User: How does this antibody Fv sit on its target, a bacterial hydrolase?

Target: MKPNRVIYVDVDDTLIRTAGRKQIPMPASADYVRRMHSEGNQLYCWSRGGSEYARGVCESLGIADCFVAFLPKPDVLLDDRGSDVLDYCEVILPGNASNH

Starting design: VH: EVQLQESGPSLVKPSQTLSLTCSVTGDSDFPPFWSWIRKFPGNKLEYMGYILYSGKTRYHPSLKSRISITRDTSKNQHYLQLSSVTTEDTATYYCANLYQGYWGEGTLVTVSA VL: DIVLTQSPATLSVTPGDSVSLSCRASQSVRNNLHWYQQKSHESPRLLIKYTSELESGIPSRFSGSGSGTDFTLSINSVETEDFGMYFCQQSNNFPTTFGGGTKLEIK

Advisor: Residues are numbered sequentially along each chain, with HC for heavy and LC for light. HC Phe30, Pro32, Phe33 and CDR-H2 cover the target's helical stretch from Glu52 to Leu61. The HC N-terminus, Asp27 and CDR-H3 meet target Arg21 to Gln23, while the LC reaches Arg48, Gly49 and Asp75. Every structure and binding effect here is a computational prediction, not a measurement.

User: Is HC phenylalanine 33 to tyrosine, with HC arginine 58 to lysine, an upgrade?

Advisor: No, it's a large predicted downgrade, with no reliable pose. In the baseline, Phe33 lies against target Tyr53 and Gly56, and Arg58 forms a salt bridge with target Glu52. The added hydroxyl may crowd the helix, but either change could be responsible.

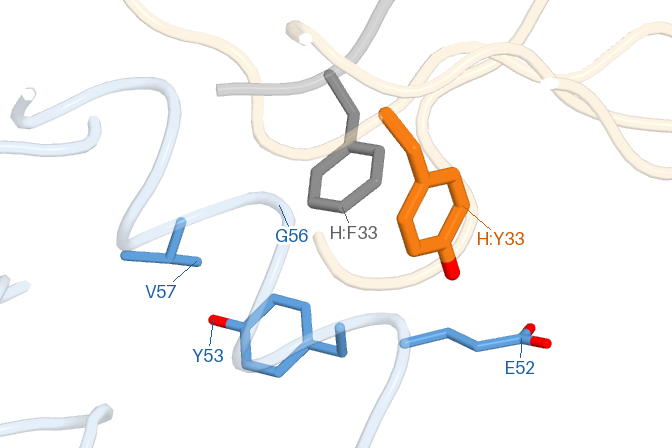
HC phenylalanine 33 to tyrosine near target Tyr53 and Gly56, with the old side chain gray, the new one orange and target residues blue. Dashes in these pictures mark polar contacts in a single prediction; the text counts only contacts that most of the models share.

User: Does HC glutamine 100 to threonine, with LC asparagine 32 to leucine, help or hurt?

Advisor: It helps in the model, and both enter the baseline. In CDR-H3, Thr100 keeps glutamine's contact with target Gln23 and adds Arg21. Asn32 only grazed target Arg48, whereas Leu32 rests on Gly49. Nonpolar groups plausibly suit the exposed backbone of a glycine.

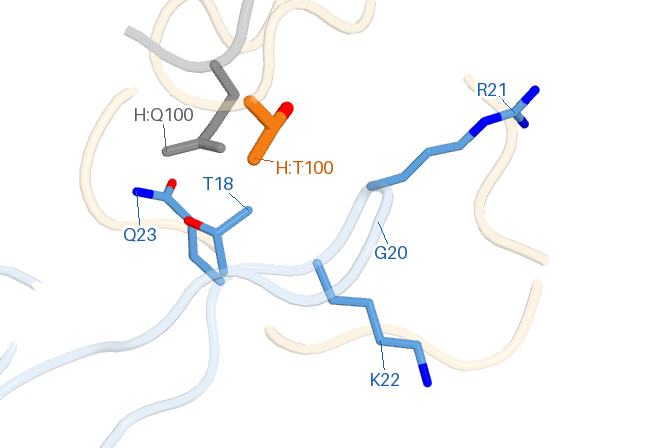
HC glutamine 100 to threonine near target Arg21 and Gln23.

User: Characterise HC phenylalanine 33 to proline with HC tyrosine 99 to serine.

Advisor: Severely impaired predicted binding, with no dependable pose. Both original rings touch target Tyr53, so removing them together probably strips away important packing.

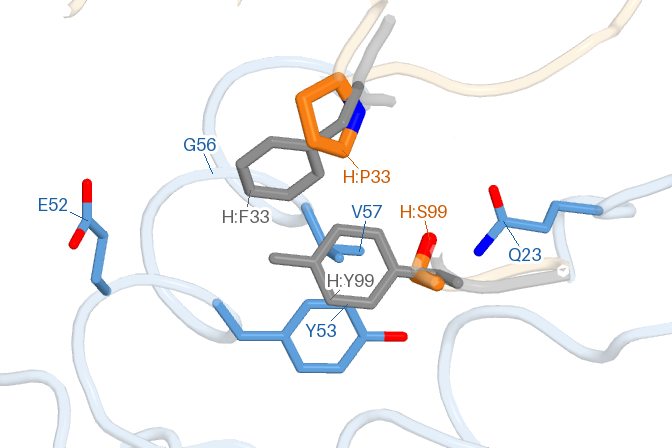
HC phenylalanine 33 to proline and tyrosine 99 to serine, overlaid on the earlier pose near target Tyr53.

User: Does HC proline 32 to tryptophan, with HC serine 54 to tyrosine, hurt binding?

Advisor: Yes, badly, in the prediction, and the placement becomes uncertain. Pro32 fits against target Gln23 and Val57, with a backbone hydrogen bond to Ser60, while Ser54 touches target Glu59. The large rings may not fit.

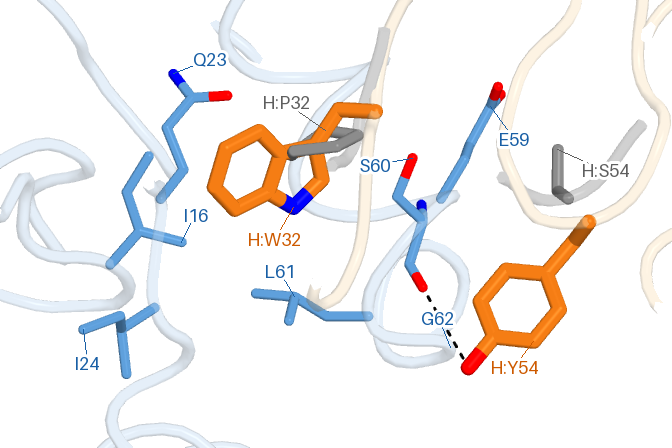
HC proline 32 to tryptophan and serine 54 to tyrosine near target Gln23, Glu59 and Ser60.

User: What's the effect of HC phenylalanine 33 to leucine with HC arginine 58 to lysine?

Advisor: Negative, and strongly so in the model, which finds no convincing pose. Leucine stays hydrophobic but may lack the flat face needed over target Gly56. The lysine change at the Glu52 salt bridge again clouds the cause.

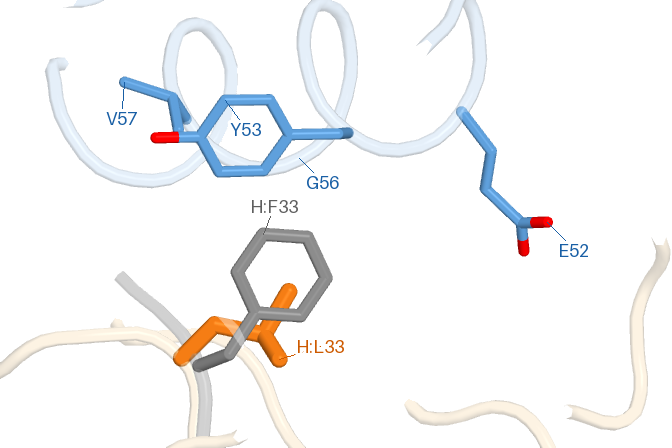
HC phenylalanine 33 to leucine near target Tyr53 and Gly56.

User: Is HC tyrosine 50 to isoleucine, with HC tyrosine 99 to serine, an upgrade?

Advisor: No, it's a steep predicted downgrade without a settled pose. Isoleucine cannot make Tyr50's hydrogen bond to target Glu52, and serine offers little surface to target Tyr53. Either loss could matter.

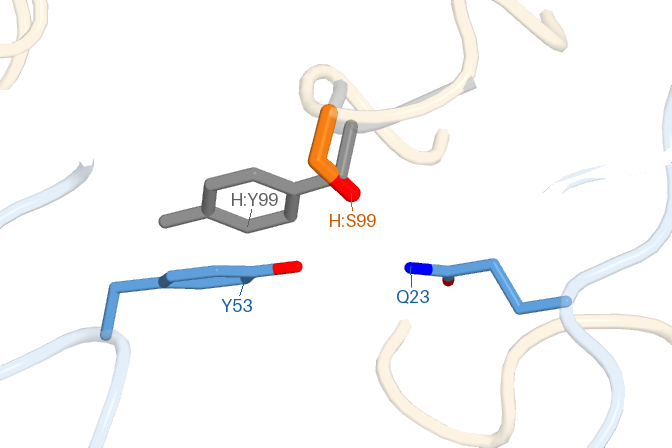
HC tyrosine 99 to serine, overlaid on the earlier pose beside target Gln23 and Tyr53.

User: Does HC arginine 58 to valine, with HC tyrosine 102 to phenylalanine, help or hurt?

Advisor: Neither, by prediction, so the baseline stands. Val58 gives up the salt bridge and hardly reaches target Glu52. Phe102 still lies against target Arg21 but loses the hydrogen bond. Both polar links therefore look dispensable.

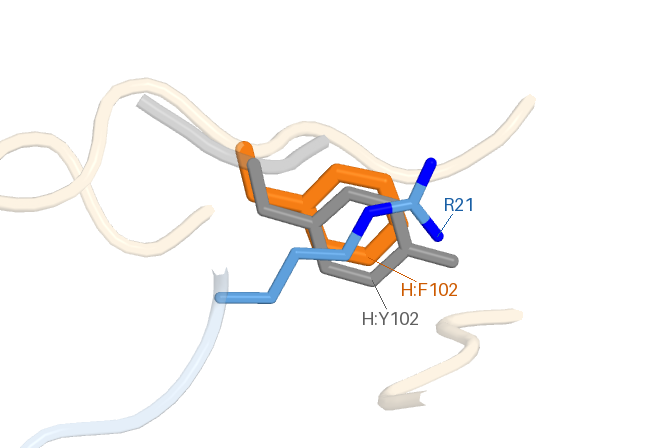
HC tyrosine 102 to phenylalanine beside target Arg21.

User: Characterise HC proline 31 to isoleucine with LC asparagine 31 to histidine.

Advisor: Improved predicted binding, and both join the baseline. Ile31, like proline, only brushes target Gln23. His31 settles against target Arg48, where asparagine had no steady contact, perhaps because a ring suits arginine's flat end. HC Tyr99 also gains target Asp12 and Gln23, so the credit is unclear.

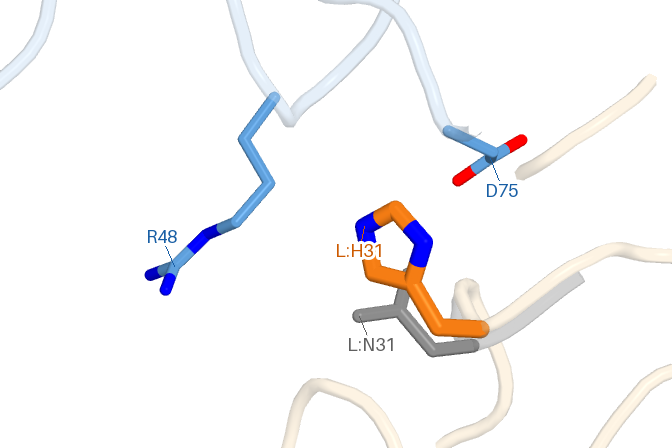
LC asparagine 31 to histidine near target Arg48 and Asp75.

User: Does HC proline 32 to phenylalanine, with HC arginine 58 to asparagine, hurt?

Advisor: Yes, it hurts modelled binding. Asn58 trades the salt bridge for a hydrogen bond to target Glu52. Phe32 spreads onto target Ile16, Pro25 and Leu61, but HC Phe30 loses Ser60 and Leu61. The backbone hydrogen bonds from HC residue 32 and Tyr53 to target Ser60 also go. The ring seems to displace its neighbours.

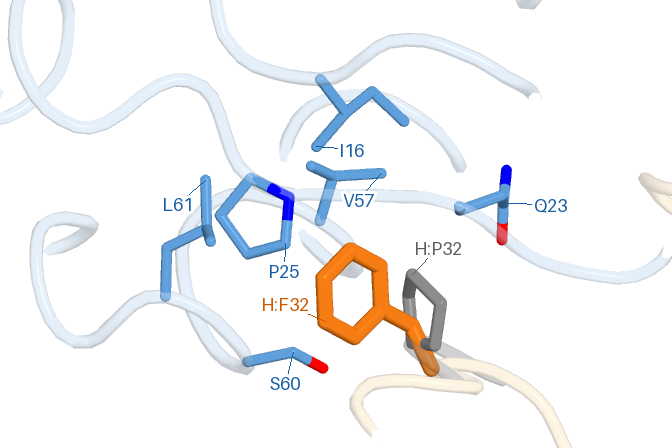
HC proline 32 to phenylalanine among target Ile16, Pro25, Ser60 and Leu61.

User: What's the effect of HC tyrosine 99 to arginine with LC tyrosine 50 to aspartate?

Advisor: Negative, as computed. Arg99 turns the hydrogen bond with target Asp12 into a salt bridge, and Asp50 pairs with target Arg48. However, the LC ring's packing on Arg48 and Gly49 disappears. Exposed charge pairs may not repay that loss.

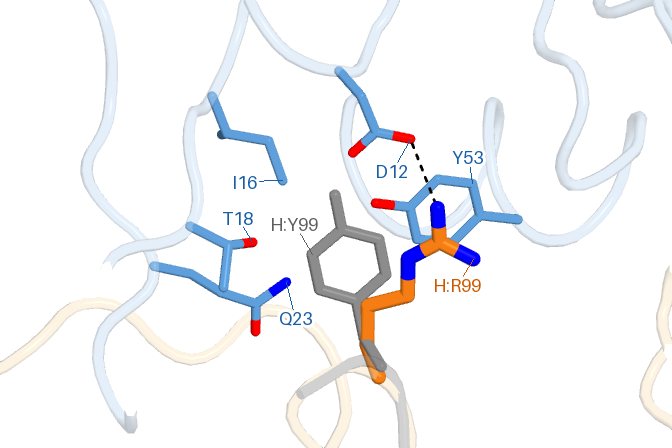
HC tyrosine 99 to arginine near target Asp12, Gln23 and Tyr53.

User: Is HC phenylalanine 30 to valine, with LC arginine 30 to lysine, an upgrade?

Advisor: No, it's a major predicted downgrade, leaving no trustworthy pose. Phe30 spans target Gln23, Pro25, Ser60 and Leu61, probably too far for valine. Lysine keeps its charge but may not reproduce Arg30's links to target Asp75 and the Lys73 backbone.

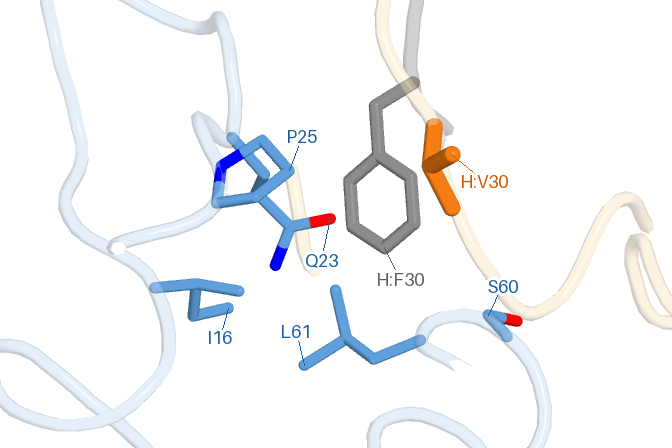
HC phenylalanine 30 to valine near target Pro25, Ser60 and Leu61.

User: Does HC isoleucine 31 to valine, with HC leucine 52 to methionine, help or hurt?

Advisor: It hurts in the model. Val31 remains marginal at target Gln23, while Met52 keeps target Gly56 but loses Glu59. HC Pro32 and Tyr53 lose their backbone hydrogen bonds to target Ser60, suggesting the loops sit less well on the helix.

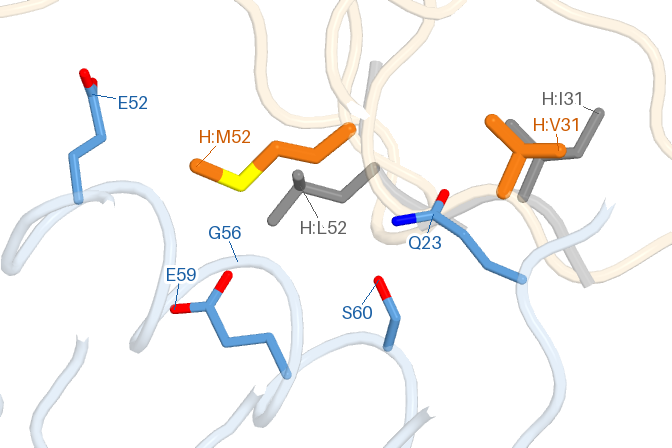
HC leucine 52 to methionine and isoleucine 31 to valine near target Gln23, Gly56 and Glu59.

User: Characterise HC threonine 100 to tryptophan with LC phenylalanine 94 to asparagine.

Advisor: Greatly impaired predicted binding. Trp100 reaches beyond target Gln23 to Ile16 and Tyr53, but HC Val2 loses target Arg21 and HC Pro32 loses Gln23, so the bulk may pry that edge away. In CDR-L3, Asn94 replaces packing on target Glu52 with a hydrogen bond.

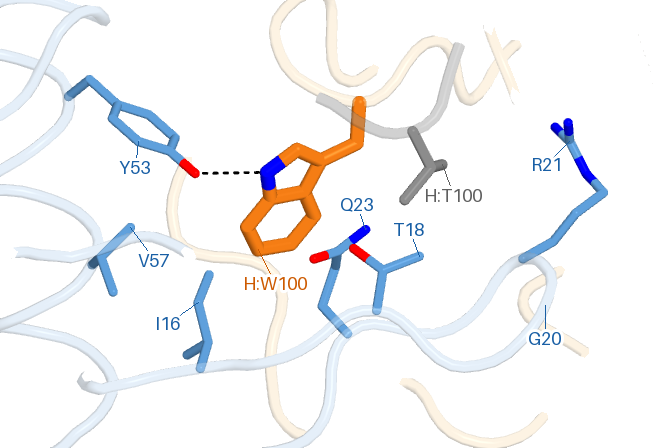
HC threonine 100 to tryptophan among target Ile16, Arg21, Gln23 and Tyr53.

User: Does HC phenylalanine 33 to tyrosine, with LC tyrosine 50 to valine, hurt?

Advisor: Yes, predicted binding falls sharply and no clear pose emerges. The hydroxyl may again crowd target Tyr53 and Gly56, while valine removes the ring covering target Arg48 and Gly49.

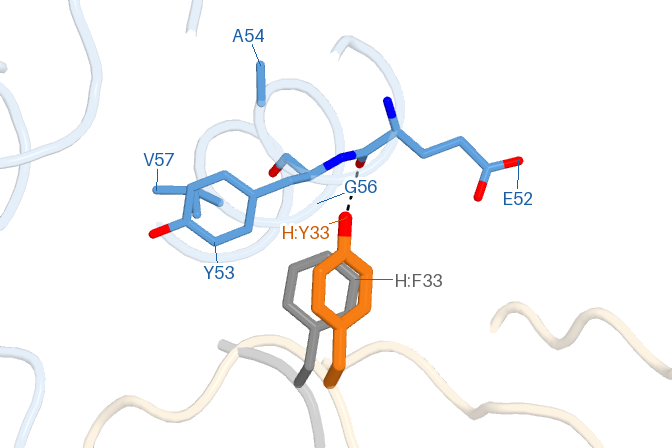
HC phenylalanine 33 to tyrosine near target Tyr53, Ala54 and Gly56.

User: What's the effect of HC aspartate 27 to serine with HC arginine 58 to lysine?

Advisor: Neutral in the prediction, so neither is kept. Ser27 hydrogen-bonds to target Lys22 in place of a salt bridge, and Lys58 still pairs with target Glu52. Since lysine is tolerated here, losing Phe33 is the likelier culprit in the earlier rounds that combined them.

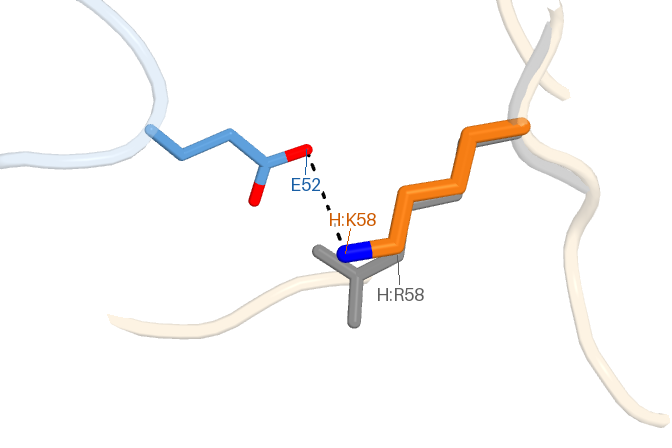
HC arginine 58 to lysine beside target Glu52.

User: Is HC proline 32 to methionine, with HC tyrosine 99 to lysine, an upgrade?

Advisor: No, it's a large predicted downgrade. Met32 leaves target Val57 for Leu61, and HC Phe30 loses Ser60 and Leu61, echoing the apparent crowding by Phe32. Lys99 forms a salt bridge with target Asp12 but gives up Gln23.

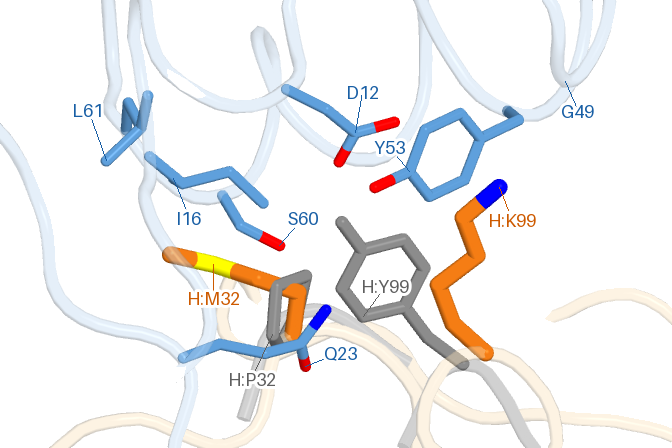
HC proline 32 to methionine and tyrosine 99 to lysine near target Asp12, Gln23 and Leu61.

User: Does HC tyrosine 102 to arginine, with LC tyrosine 50 to arginine, help or hurt?

Advisor: It hurts heavily in the model, with no credible pose. These rings lie against target Arg21 and Arg48 respectively, so each change puts positive charge beside positive charge. Repulsion and lost packing are plausible causes.

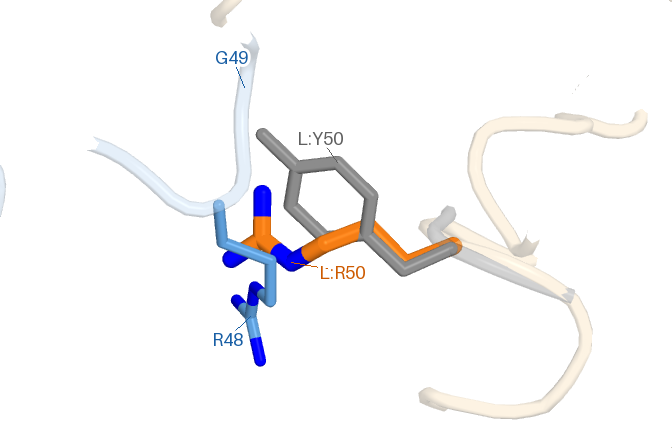
LC tyrosine 50 to arginine, overlaid on the earlier pose beside target Arg48 and Gly49.

User: Characterise HC serine 54 to leucine with HC tyrosine 99 to valine.

Advisor: Improved predicted binding, giving a new baseline. Leu54 packs against target Ser60, whereas serine touched Glu59. Val99 drops target Asp12 but keeps Gln23 and Tyr53. Compact nonpolar packing may suffice there, though neither change is tested alone.

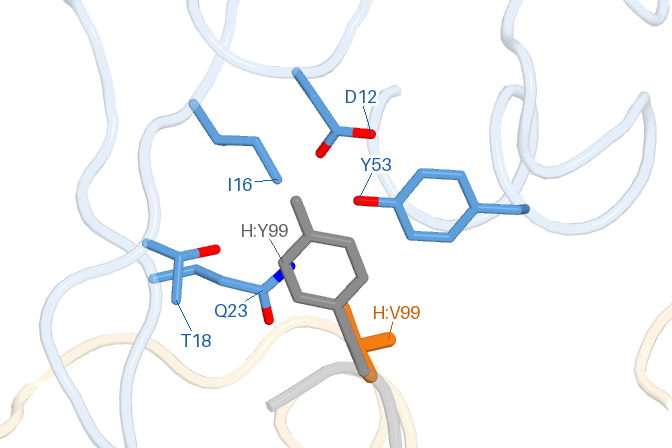
HC tyrosine 99 to valine near target Asp12, Gln23 and Tyr53.

User: Which design comes out best?

Advisor: This last baseline, predicted to bind far better than the start, with a confidently modelled interface. It carries HC Ile31, Leu54, Val99 and Thr100, plus LC His31 and Leu32.

Final design: VH: EVQLQESGPSLVKPSQTLSLTCSVTGDSDFIPFWSWIRKFPGNKLEYMGYILYLGKTRYHPSLKSRISITRDTSKNQHYLQLSSVTTEDTATYYCANLVTGYWGEGTLVTVSA VL: DIVLTQSPATLSVTPGDSVSLSCRASQSVRHLLHWYQQKSHESPRLLIKYTSELESGIPSRFSGSGSGTDFTLSINSVETEDFGMYFCQQSNNFPTTFGGGTKLEIK

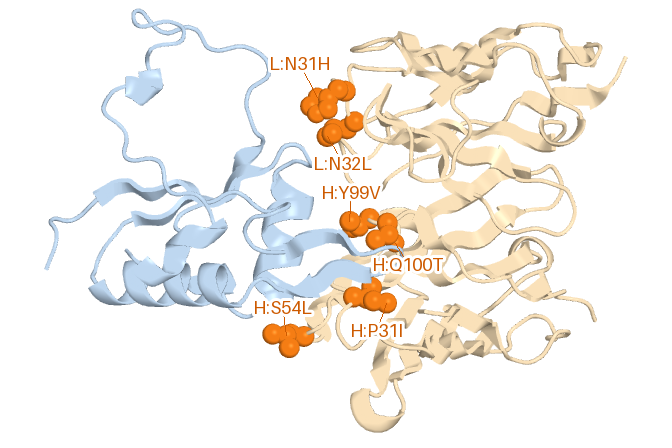
The final complex, with the target pale blue, the binder pale orange and changed side chains as orange spheres.

User: What does this target want from a binder?

Advisor: The changes all come in pairs, so single positions are inferences. The predictions favor close packing on the target helix: phenylalanine at HC 30 and 33, proline at 32, and leucine at 52 and 54, with backbone hydrogen bonds to target Ser60 preserved. They also favor keeping HC Tyr50 at target Glu52, and compact HC Val99 and Thr100 beside target Gln23.

Target Arg21 appears to suit a ring at HC 102, while Arg48 and Gly49 suit LC Tyr50, His31 and Leu32. The salt bridges from HC 27 and 58 look optional. The predictions disfavor extra bulk at HC 32 or 100, serine or positive charge at HC 99, and arginines facing the target's own.